# Reading a Two-Helix Minibinder Against ADP-ribosylation Factor-Like Protein 6

The surface covered here is mostly helical, with a little loop at its edges. A small greasy strip of leucine and valine runs through it, surrounded by charge: glutamates in one stretch, arginines and a lysine close by. A binder therefore has to offer oily side chains in some places and well-matched charges in others.

The target is ADP-ribosylation factor-like protein 6, from Alveolata, a member of a family of small GTP-binding proteins. The binder is a 66-residue minibinder that meets it with two helices. Structures and changes in binding alike are a computational model's predictions; none was measured.

Target sequence: MGIFKRLFGLFYKRRTKVKILAVGLDNSGKTTLLKKLRPKKADLSTVPTVGYEFESFSKNGVAFDCVDMSGQSKYRNLWEHYFTDTDGVIFVVDATDKLRFVVVREELETMLSHQEFSRRKIPLLFFANKMDLHDAVTPNELLATLQLDDLAHPWRIFASNALRGEGLEEGVGWLVDAIAEHKTTAK

Starting binder sequence: SERERKRRRIEQLMREARERNAERLQAILEAMERSGDREKYMAELEEQMARHRRVMAELREMLRAV

Computed backbone of the complex, before any changes:
């Protein structure tokens, strides 16, 4: 897996944690996607678990947090905490669940409306997940539906199959480069 | 039937959107009370209400199309 070697090389010498937030509705495949990214010897760090669903792991100064977007808005102060420290976002979408695309867009707009998040213009990686399935929309169709062309943040969208790990290395490779570039040019 | 299942699913999404909106408005109001930054949080309330209206309009259109 080249992804963690790249993350290690970029951030290890600084001894600075890089935090990537993974978000998506329930059943989007985000948990499966994170498991495919997790090395078997990954350091499992403790996260606050006060009545909401998320998990995290870390490896060599990179922390991954997973947040379920499906209606846990009452934990707003915790969401704001994660946005303040986040260096990049992985936004996972079930490309087959067309009925929920309006909900996905609502969650994306809500995330982007947080002042602490939007001020920093951090990179956003989108996965059009479950692309192996017959009725999945294409990344271009999902891009239009989510109105990604209007985003001020750096972004890319990739097709993925989290169950087989397809598309993940390409997408995360982009995100790593974008985070590194953002940190060097944000000044 | 498939049509009836699709209608029930869209109606469930509408109920969930209403509940989500109520929870978000409540959370914003609580944050405003704690911080005292009234102008910031009033803008957030307005933005949340507008977003909710757009979501509901889209879901209603999807329901009519079934």
């Amino acid at each position: 897996m080249g992804i963690f070697k790249r993350l290690f090389g970029l951030f290890y010498k600084r001894r600075t944690k890089v935090k990537i937030l993974a978000v998506g509705l329930d059943n989007s495949g985000k948990t499966t996607l994170l498991k495919k990214l997790r090395p078997k010897k990954a350091d499992l760090s403790t996260v606050p678990t006060v009545g909401y669903e998320f998990e995290s792991f870390s490896k060599n100064g990179v922390a991954f947090d997973c947040v379920d977007m499906s209606g846990q808005s009452k934990y707003r102060n915790l969401w704001e905490h994660y946005f303040t420290d986040t260096d990049g976002v992985i936004f996972v979408v079930d490309a087959t669940d067309k009925l929920r695309f309006v909900v996905v867009r609502e969650e994306l707009e809500t995330m982007l409306s947080h002042q602490e998040f939007s001020r920093r213009k951090i990179p956003l990686l989108f996965f059009a997940n479950k692309m192996d399935l017959h009725d999945a929309v294409t990344p271009n169709e999902l891009l239009a539906t989510l109105q990604l062309d209007d985003l001020a943040h750096p972004w890319r969208i990739f097709a993925s199959n989290a169950l087989r790990g397809e598309g993940l290395e390409e997408g995360v490779g982009w995100l790593v480069d974008a985070i590194a570039e953002h940190k060097t040019t944000a000044k | 039937s498939e049509r009836e299942r699709k209608r029930r699913r869209i109606e469930q999404l509408m109920r969930e959107a209403r509940e989500r909106n109520a929870e978000r408005l409540q959370a914003i109001l609580e944050a405003m009370e704690r911080s005292g930054d009234r102008e910031k949080y009033m803008a957030e309330l307005e933005e949340q209400m507008a977003r909710h209206r757009r979501v509901m309009a889209e879901l209603r259109e999807m329901l009519r199309a079934v």

In the starting model, binder residues Lys6, Ile10, Leu13 and Met62 gathered around target Leu99, while binder Val55 and Leu59 lay against target Val102. Binder Arg20 and Arg24 paired with target Glu106 and Glu107. Each trial below changed the best design so far, called the baseline.

## Arg9Tyr

Position 9 is on the binder's first helix. Its arginine formed a salt bridge with target Asp97 and lay against Leu99, but it also sat near the like charge of target Arg100.

The substitution is predicted to boost binding by a large margin, and it became the new baseline. Tyr9 hydrogen-bonded to Asp97 and rested on both Asp97 and Leu99. A likely reason is that tyrosine combines an aromatic ring for the leucine with a polar group for the aspartate, without a positive charge near Arg100.

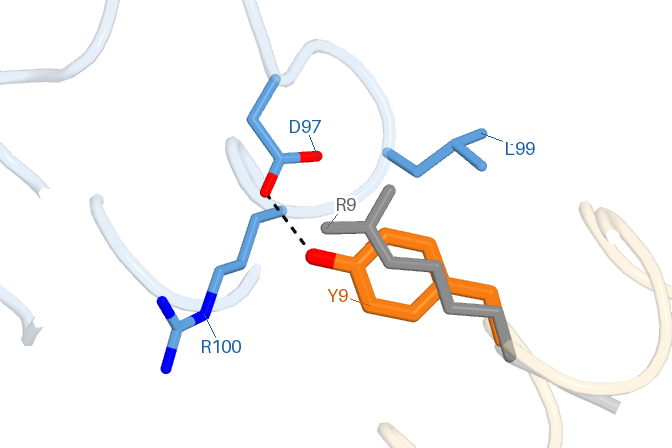
Arg9Tyr, with the old side chain in gray, the new one in orange and target residues Asp97, Leu99 and Arg100 in blue. In every panel, a dashed line is a polar contact in that particular model; the discussion ignores those that don't recur across predictions.

## Leu13Trp and Ala31Lys

Leu13, on the first helix, nestled against target Leu99 and Arg100. Ala31, farther along the same helix, made only slight contact with target Arg76.

The pair was strongly disfavored by the calculation, and the baseline stood. The model gave no reliable placement for this variant, so no new contacts can be described. Tryptophan's bulk and a lysine facing Arg76 are both plausible problems, but this trial cannot separate them.

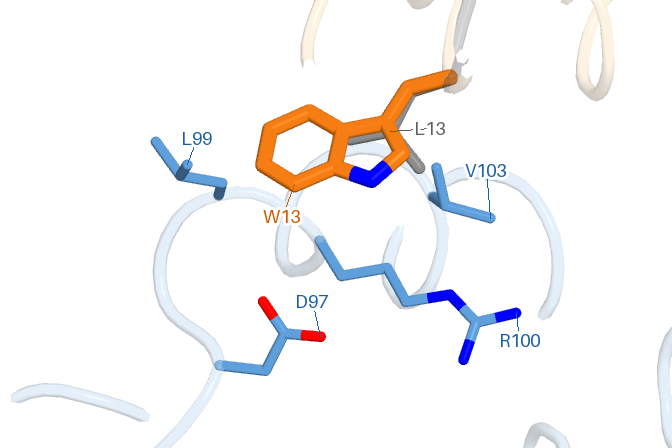
Leu13Trp laid onto the earlier design's pose, with target residues Asp97, Leu99, Arg100 and Val103.

## Arg51Gln

Arg51, on the second helix, lay across target Glu106, Glu109 and Thr110, and hydrogen-bonded to Thr110.

The modelled interface deteriorated sharply, and the change was dropped. No trustworthy docked arrangement emerged. Glutamine is polar but uncharged, so the likely loss is a positive charge beside two glutamates.

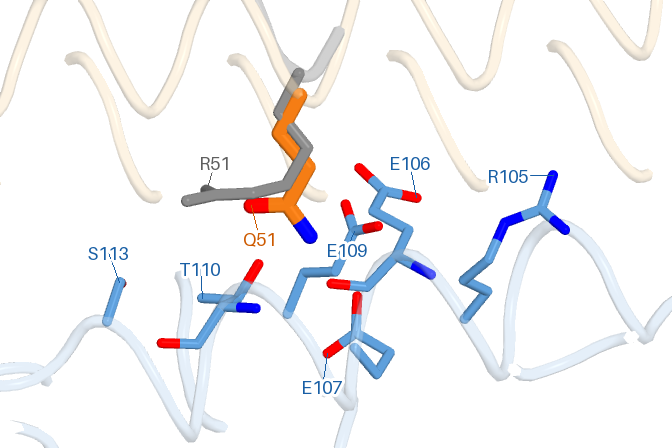
Arg51Gln laid onto the earlier design's pose, with target residues Arg105, Glu106, Glu107, Glu109, Thr110 and Ser113.

## Leu13Phe

This trial returned to Leu13, alone this time, where the baseline leucine touched target Leu99 and Arg100.

Binding is predicted to diminish greatly, so leucine stayed. Again the new side chain's contacts could not be read with confidence. Phenylalanine is also oily, which suggests that size or shape, rather than greasiness alone, matters here.

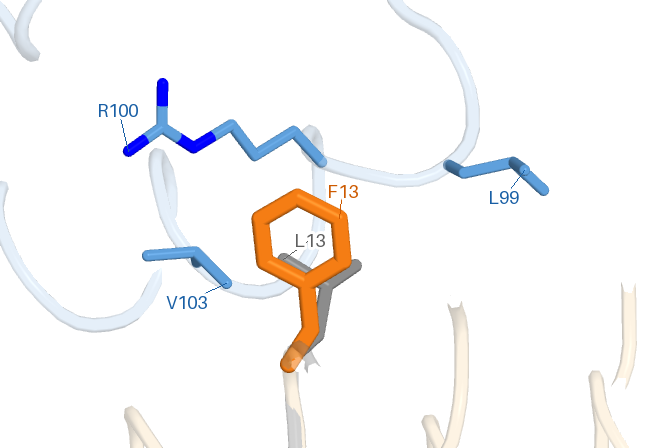
Leu13Phe laid onto the earlier design's pose, with target residues Leu99, Arg100 and Val103.

## Lys40Tyr, Val55Leu and Met62Gln

All three positions are on the second helix. Lys40 had no lasting contact with the target, Val55 touched target Val102 and Glu106, and Met62 lay on Leu99.

The modelled interaction got stronger, by a clear but not dramatic step, and all three substitutions were carried forward. Tyr40 now rested on target Gln115. Leu55 kept its partners and added Val103, while Gln62 stayed on Leu99 and hydrogen-bonded to that residue's backbone. Elsewhere, Arg54 gained a hydrogen bond to target Gln147 but came near Arg105, and some contacts of Glu23 and Arg51 were lost. Leucine's larger oily surface probably suits the valines, though the gain belongs to the set, not to any one member.

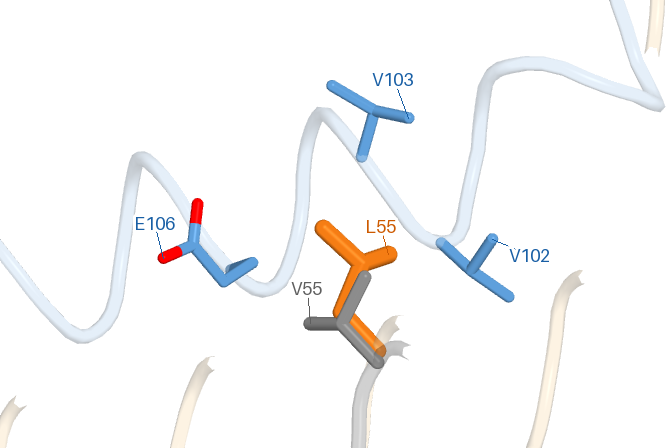
Val55Leu, with target residues Val102, Val103 and Glu106.

## Arg20Leu, Glu44Lys and Glu47Phe

Arg20, on the first helix, formed salt bridges with target Glu106 and Glu107. On the second helix, Glu44 paired with target Arg76, and Glu47 lightly touched Ser113.

This set was heavily disfavored by the calculation, and none of it was kept. Leu20 made only marginal contact with Arg76 and Glu107, and Lys44 had no steady partner. Phe47 did settle against Ser113, and Glu16 gained a salt bridge with Arg100, but Arg24 lost its pairing with Glu106. The loss of several charge pairs is a reasonable explanation, with the blame shared among the three.

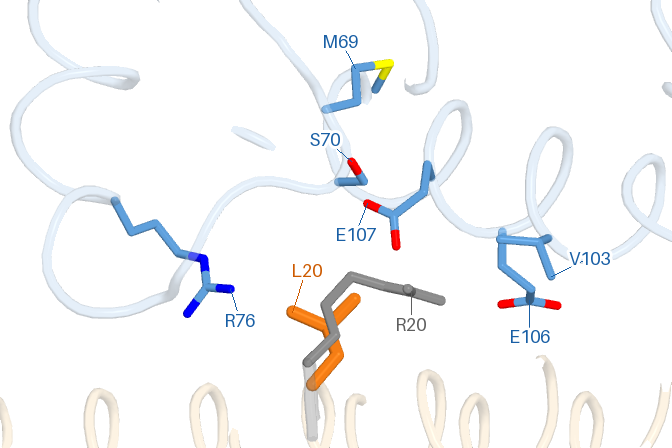
Arg20Leu, with target residues Met69, Ser70, Arg76, Val103, Glu106 and Glu107.

## Glu23Asp, Arg24Asn and Gln48Glu

On the first helix, Glu23 brushed target Ser73 and Lys74, while Arg24 bridged to Glu106 and Glu107 and hydrogen-bonded to Thr110. Gln48, on the second helix, lightly touched Glu106 and Thr110.

The modelled interface became much worse, and the baseline was unchanged. The prediction offered no dependable pose. Two of the substitutions made the binder less positive near target glutamates, one by removing an arginine and one by adding an acid, which may have contributed.

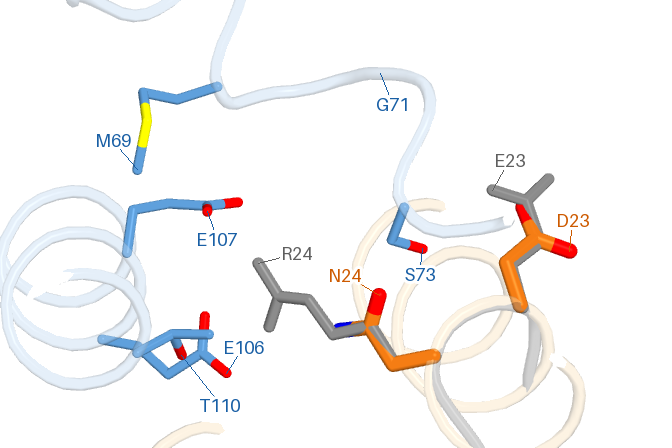
Arg24Asn and Glu23Asp laid onto the earlier design's pose, with target residues Met69, Gly71, Ser73, Glu106, Glu107 and Thr110.

## Leu13Gln

Here Leu13, still in contact with target Leu99 and Arg100, was replaced by a polar side chain of roughly similar size.

A large drop in binding is predicted, and the substitution was rejected. The new contacts remained unresolved. Glutamine is a poor match for a greasy neighbor such as Leu99, so polarity is the probable fault.

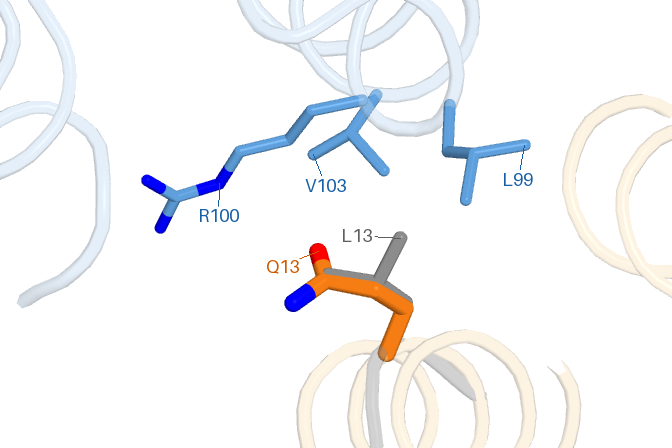
Leu13Gln laid onto the earlier design's pose, with target residues Leu99, Arg100 and Val103.

## Tyr41Glu, Arg51Asn and Arg54Tyr

These three lie on the second helix. Tyr41 grazed target Arg76. Arg51 touched Glu109 and Thr110, with a hydrogen bond to the latter. Arg54 formed a salt bridge with Glu109 and a hydrogen bond to Gln147, despite the nearby Arg105.

The modelled interaction weakened severely, and the baseline held. No firm binding pose was found. Two arginines near Glu109 had gone at once, a likely cost in charge matching, but the trial does not isolate either.

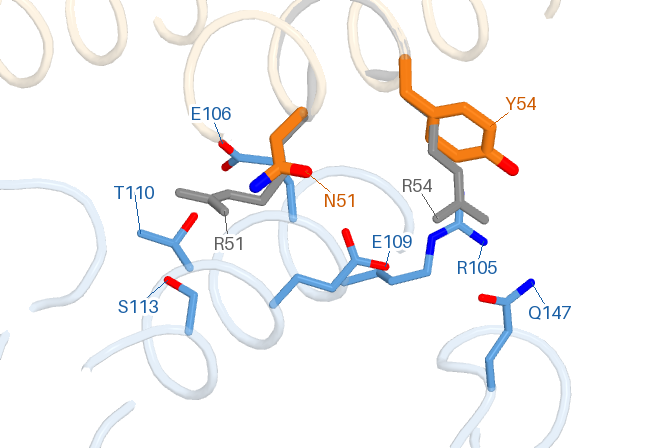
Arg54Tyr and Arg51Asn laid onto the earlier design's pose, with target residues Arg105, Glu106, Glu109, Thr110, Ser113 and Gln147.

## Glu58Leu

Glu58, on the second helix, did two jobs: it lay against target Val102 and formed a salt bridge with Arg105.

This single substitution is predicted to diminish binding by a wide margin, so glutamate remained. The variant's placement was too uncertain to interpret. Leucine could suit the valine but cannot pair with the arginine, and that missing charge is the likely reason.

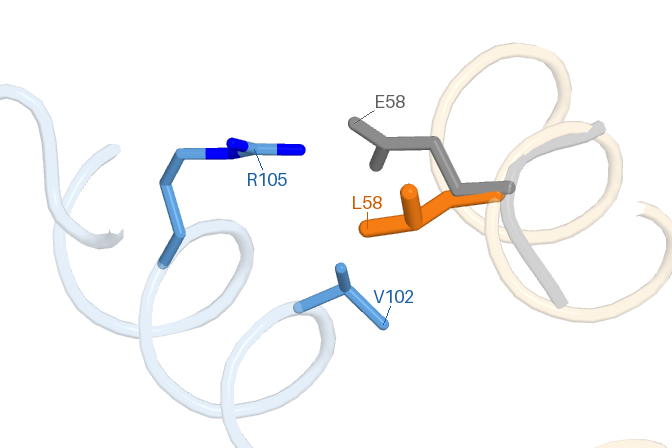
Glu58Leu laid onto the earlier design's pose, with target residues Val102 and Arg105.

## Ala27Gly, Arg54Lys and Glu58Leu

Glu58Leu appeared again with two companions. Ala27, on the first helix, just reached target Arg76; Arg54 held its salt bridge with Glu109 and hydrogen bond to Gln147.

The calculation strongly disfavored the group, and nothing was carried forward. Its contacts could not be assigned. Glu58Leu had already done as badly by itself, so its lost charge may be enough to explain the result; the other two cannot be judged from this trial.

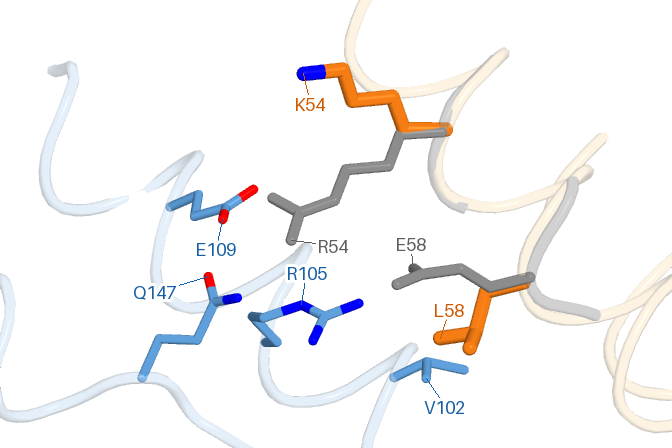
Arg54Lys and Glu58Leu laid onto the earlier design's pose, with target residues Val102, Arg105, Glu109 and Gln147.

## Tyr9Phe, Ala31Ile and Leu55Tyr

Tyr9 hydrogen-bonded to target Asp97 and lay on Leu99. Ala31 made slight contact with Arg76, and Leu55 touched Val102, Val103 and Glu106.

Predicted binding fell steeply, and the baseline kept all three original residues. There was no settled pose to examine. Phenylalanine lacks the hydroxyl group that tyrosine has, so losing the polar link to Asp97 is one candidate cause among three changes.

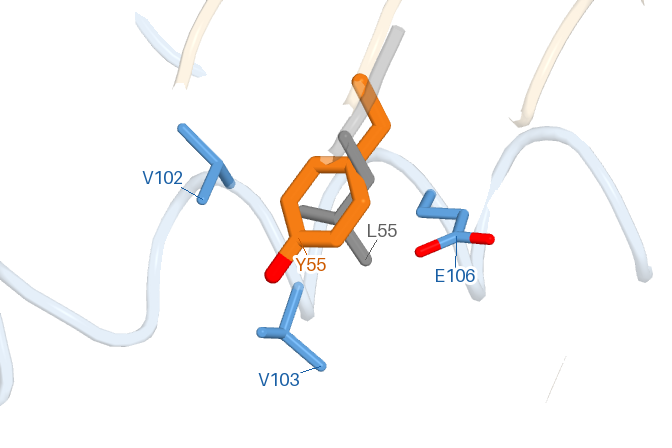
Leu55Tyr, with target residues Val102, Val103 and Glu106.

## Tyr9Phe, Glu16Met and Glu47Gln

Tyr9Phe came back in different company. Glu16, on the first helix, lightly touched target Arg100, and Glu47, on the second, did the same with Ser113.

The modelled interface again deteriorated strongly, and the set was discarded. The model could not place it reliably. The lost hydroxyl at position 9 remains a suspect, but Tyr9Phe was never tested alone.

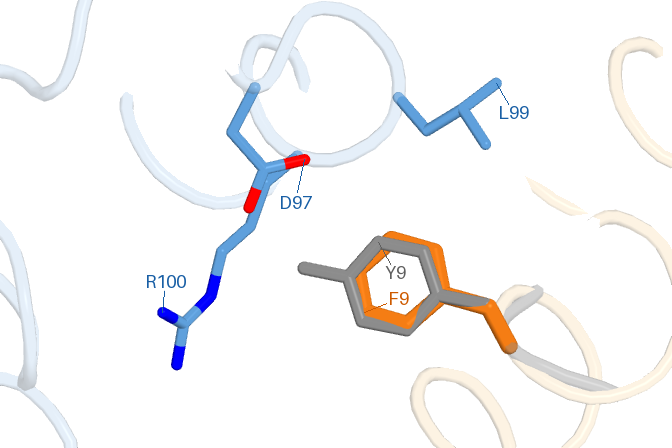
Tyr9Phe laid onto the earlier design's pose, with target residues Asp97, Leu99 and Arg100.

## Arg51Thr

Arg51 was changed alone once more; in the baseline it lay on target Glu109 and Thr110 and hydrogen-bonded to Thr110.

Binding is predicted to be far weaker, and arginine was retained. No secure contacts could be listed for Thr51. Threonine is both shorter and uncharged, consistent with a need for positive charge near the glutamates.

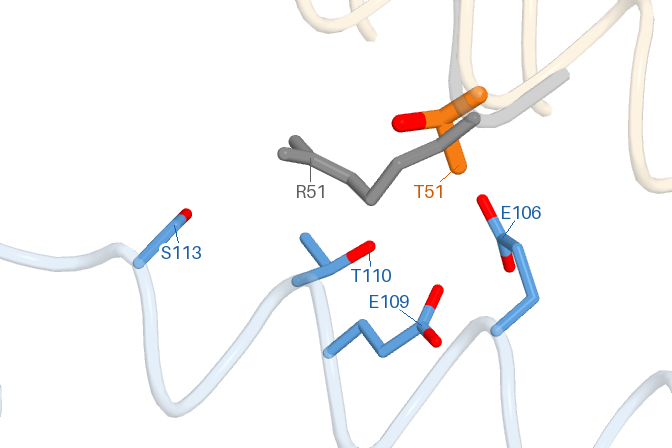
Arg51Thr laid onto the earlier design's pose, with target residues Glu106, Glu109, Thr110 and Ser113.

## Leu25Glu and Ala27Gly

Both positions are on the first helix. Leu25 had no steady contact with the target, and Ala27 only skimmed Arg76.

The pair was favored by the calculation, a clear gain, and became the new baseline. Neither changed residue gained a contact of its own: Glu25 still had none, and Gly27 still skimmed Arg76. Instead, Arg20 now lay against target Ser73, and Glu23 against Lys74. The contacts do not show how the substitutions produced this, or which one mattered.

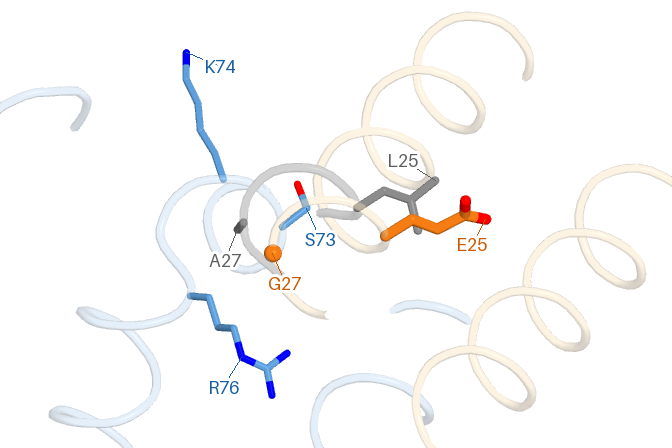
Ala27Gly and Leu25Glu, with target residues Ser73, Lys74 and Arg76.

## Arg34His, Tyr40His and Glu58Tyr

Arg34, on the first helix, hydrogen-bonded to target Asn77. Tyr40, on the second, lightly touched Gln115, and Glu58 kept its place on Val102 and its salt bridge with Arg105.

The modelled interaction got weaker, and the baseline survived. Neither histidine held a steady contact. Tyr58 still lay on Val102 but had lost the salt bridge, and nearby contacts of Leu55, Leu59 and Gln62 were also reduced. The missing negative charge opposite Arg105 is a likely contributor, within a joint result.

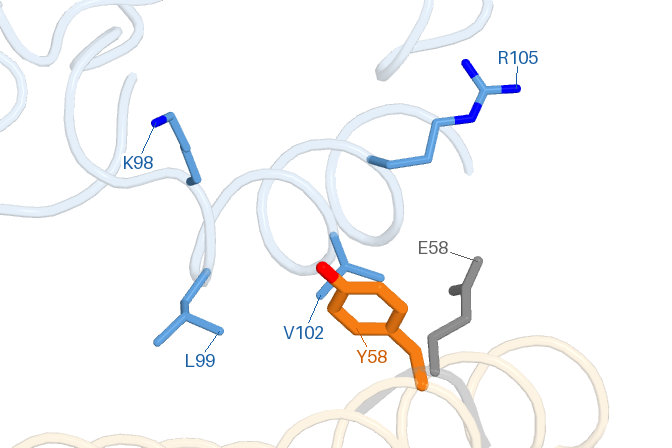
Glu58Tyr, with target residues Lys98, Leu99, Val102 and Arg105.

## The Best Design

The best design overall was the baseline formed by Leu25Glu and Ala27Gly, which also carried Arg9Tyr, Lys40Tyr, Val55Leu and Met62Gln. It is predicted to bind far better than the start.

Final binder sequence: SERERKRRYIEQLMREARERNAEREQGILEAMERSGDREYYMAELEEQMARHRRLMAELREQLRAV

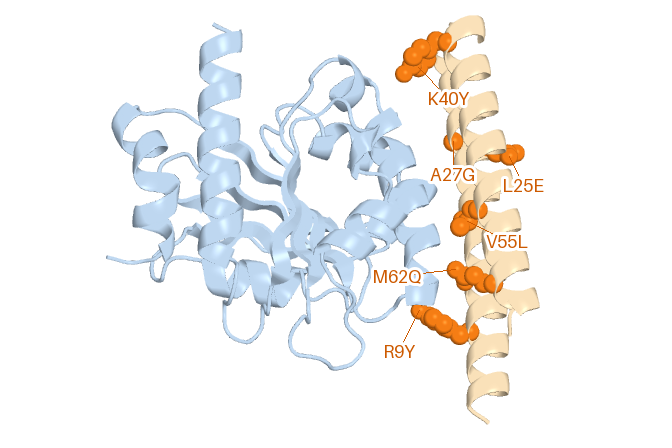
The whole final complex, with the target in pale blue, the binder in pale orange and the side chains that differ from the start as orange spheres.

## What This Target Wants from a Binder

The predictions favor an oily center with matched charges around it. Near target Leu99, binder position 13 called for leucine: phenylalanine and glutamine each failed alone, and tryptophan failed in a pair. Position 9 favored tyrosine over arginine; phenylalanine fared badly there, but only in mixed sets. Leucine at 55, facing the target's valines, and glutamine at 62, on Leu99, belonged to a favorable set, so their separate worth is unproven.

Charge needs the right sign. Arginine at 51 suited the region of Glu106, Glu109 and Thr110, and both single replacements by uncharged residues were costly. Glutamate at 58 suited Arg105 as well as Val102; leucine failed there alone. Arginines at 20, 24 and 54, facing target glutamates, and glutamate at 44, facing Arg76, look worth keeping, though they were only changed in groups.

The predictions advise against forcing larger aromatics or polar groups into position 13, and against trading the charges at 51 and 58 for neutral side chains. Positions with little target contact can still matter, as the last favorable pair showed, but the contacts alone do not say why.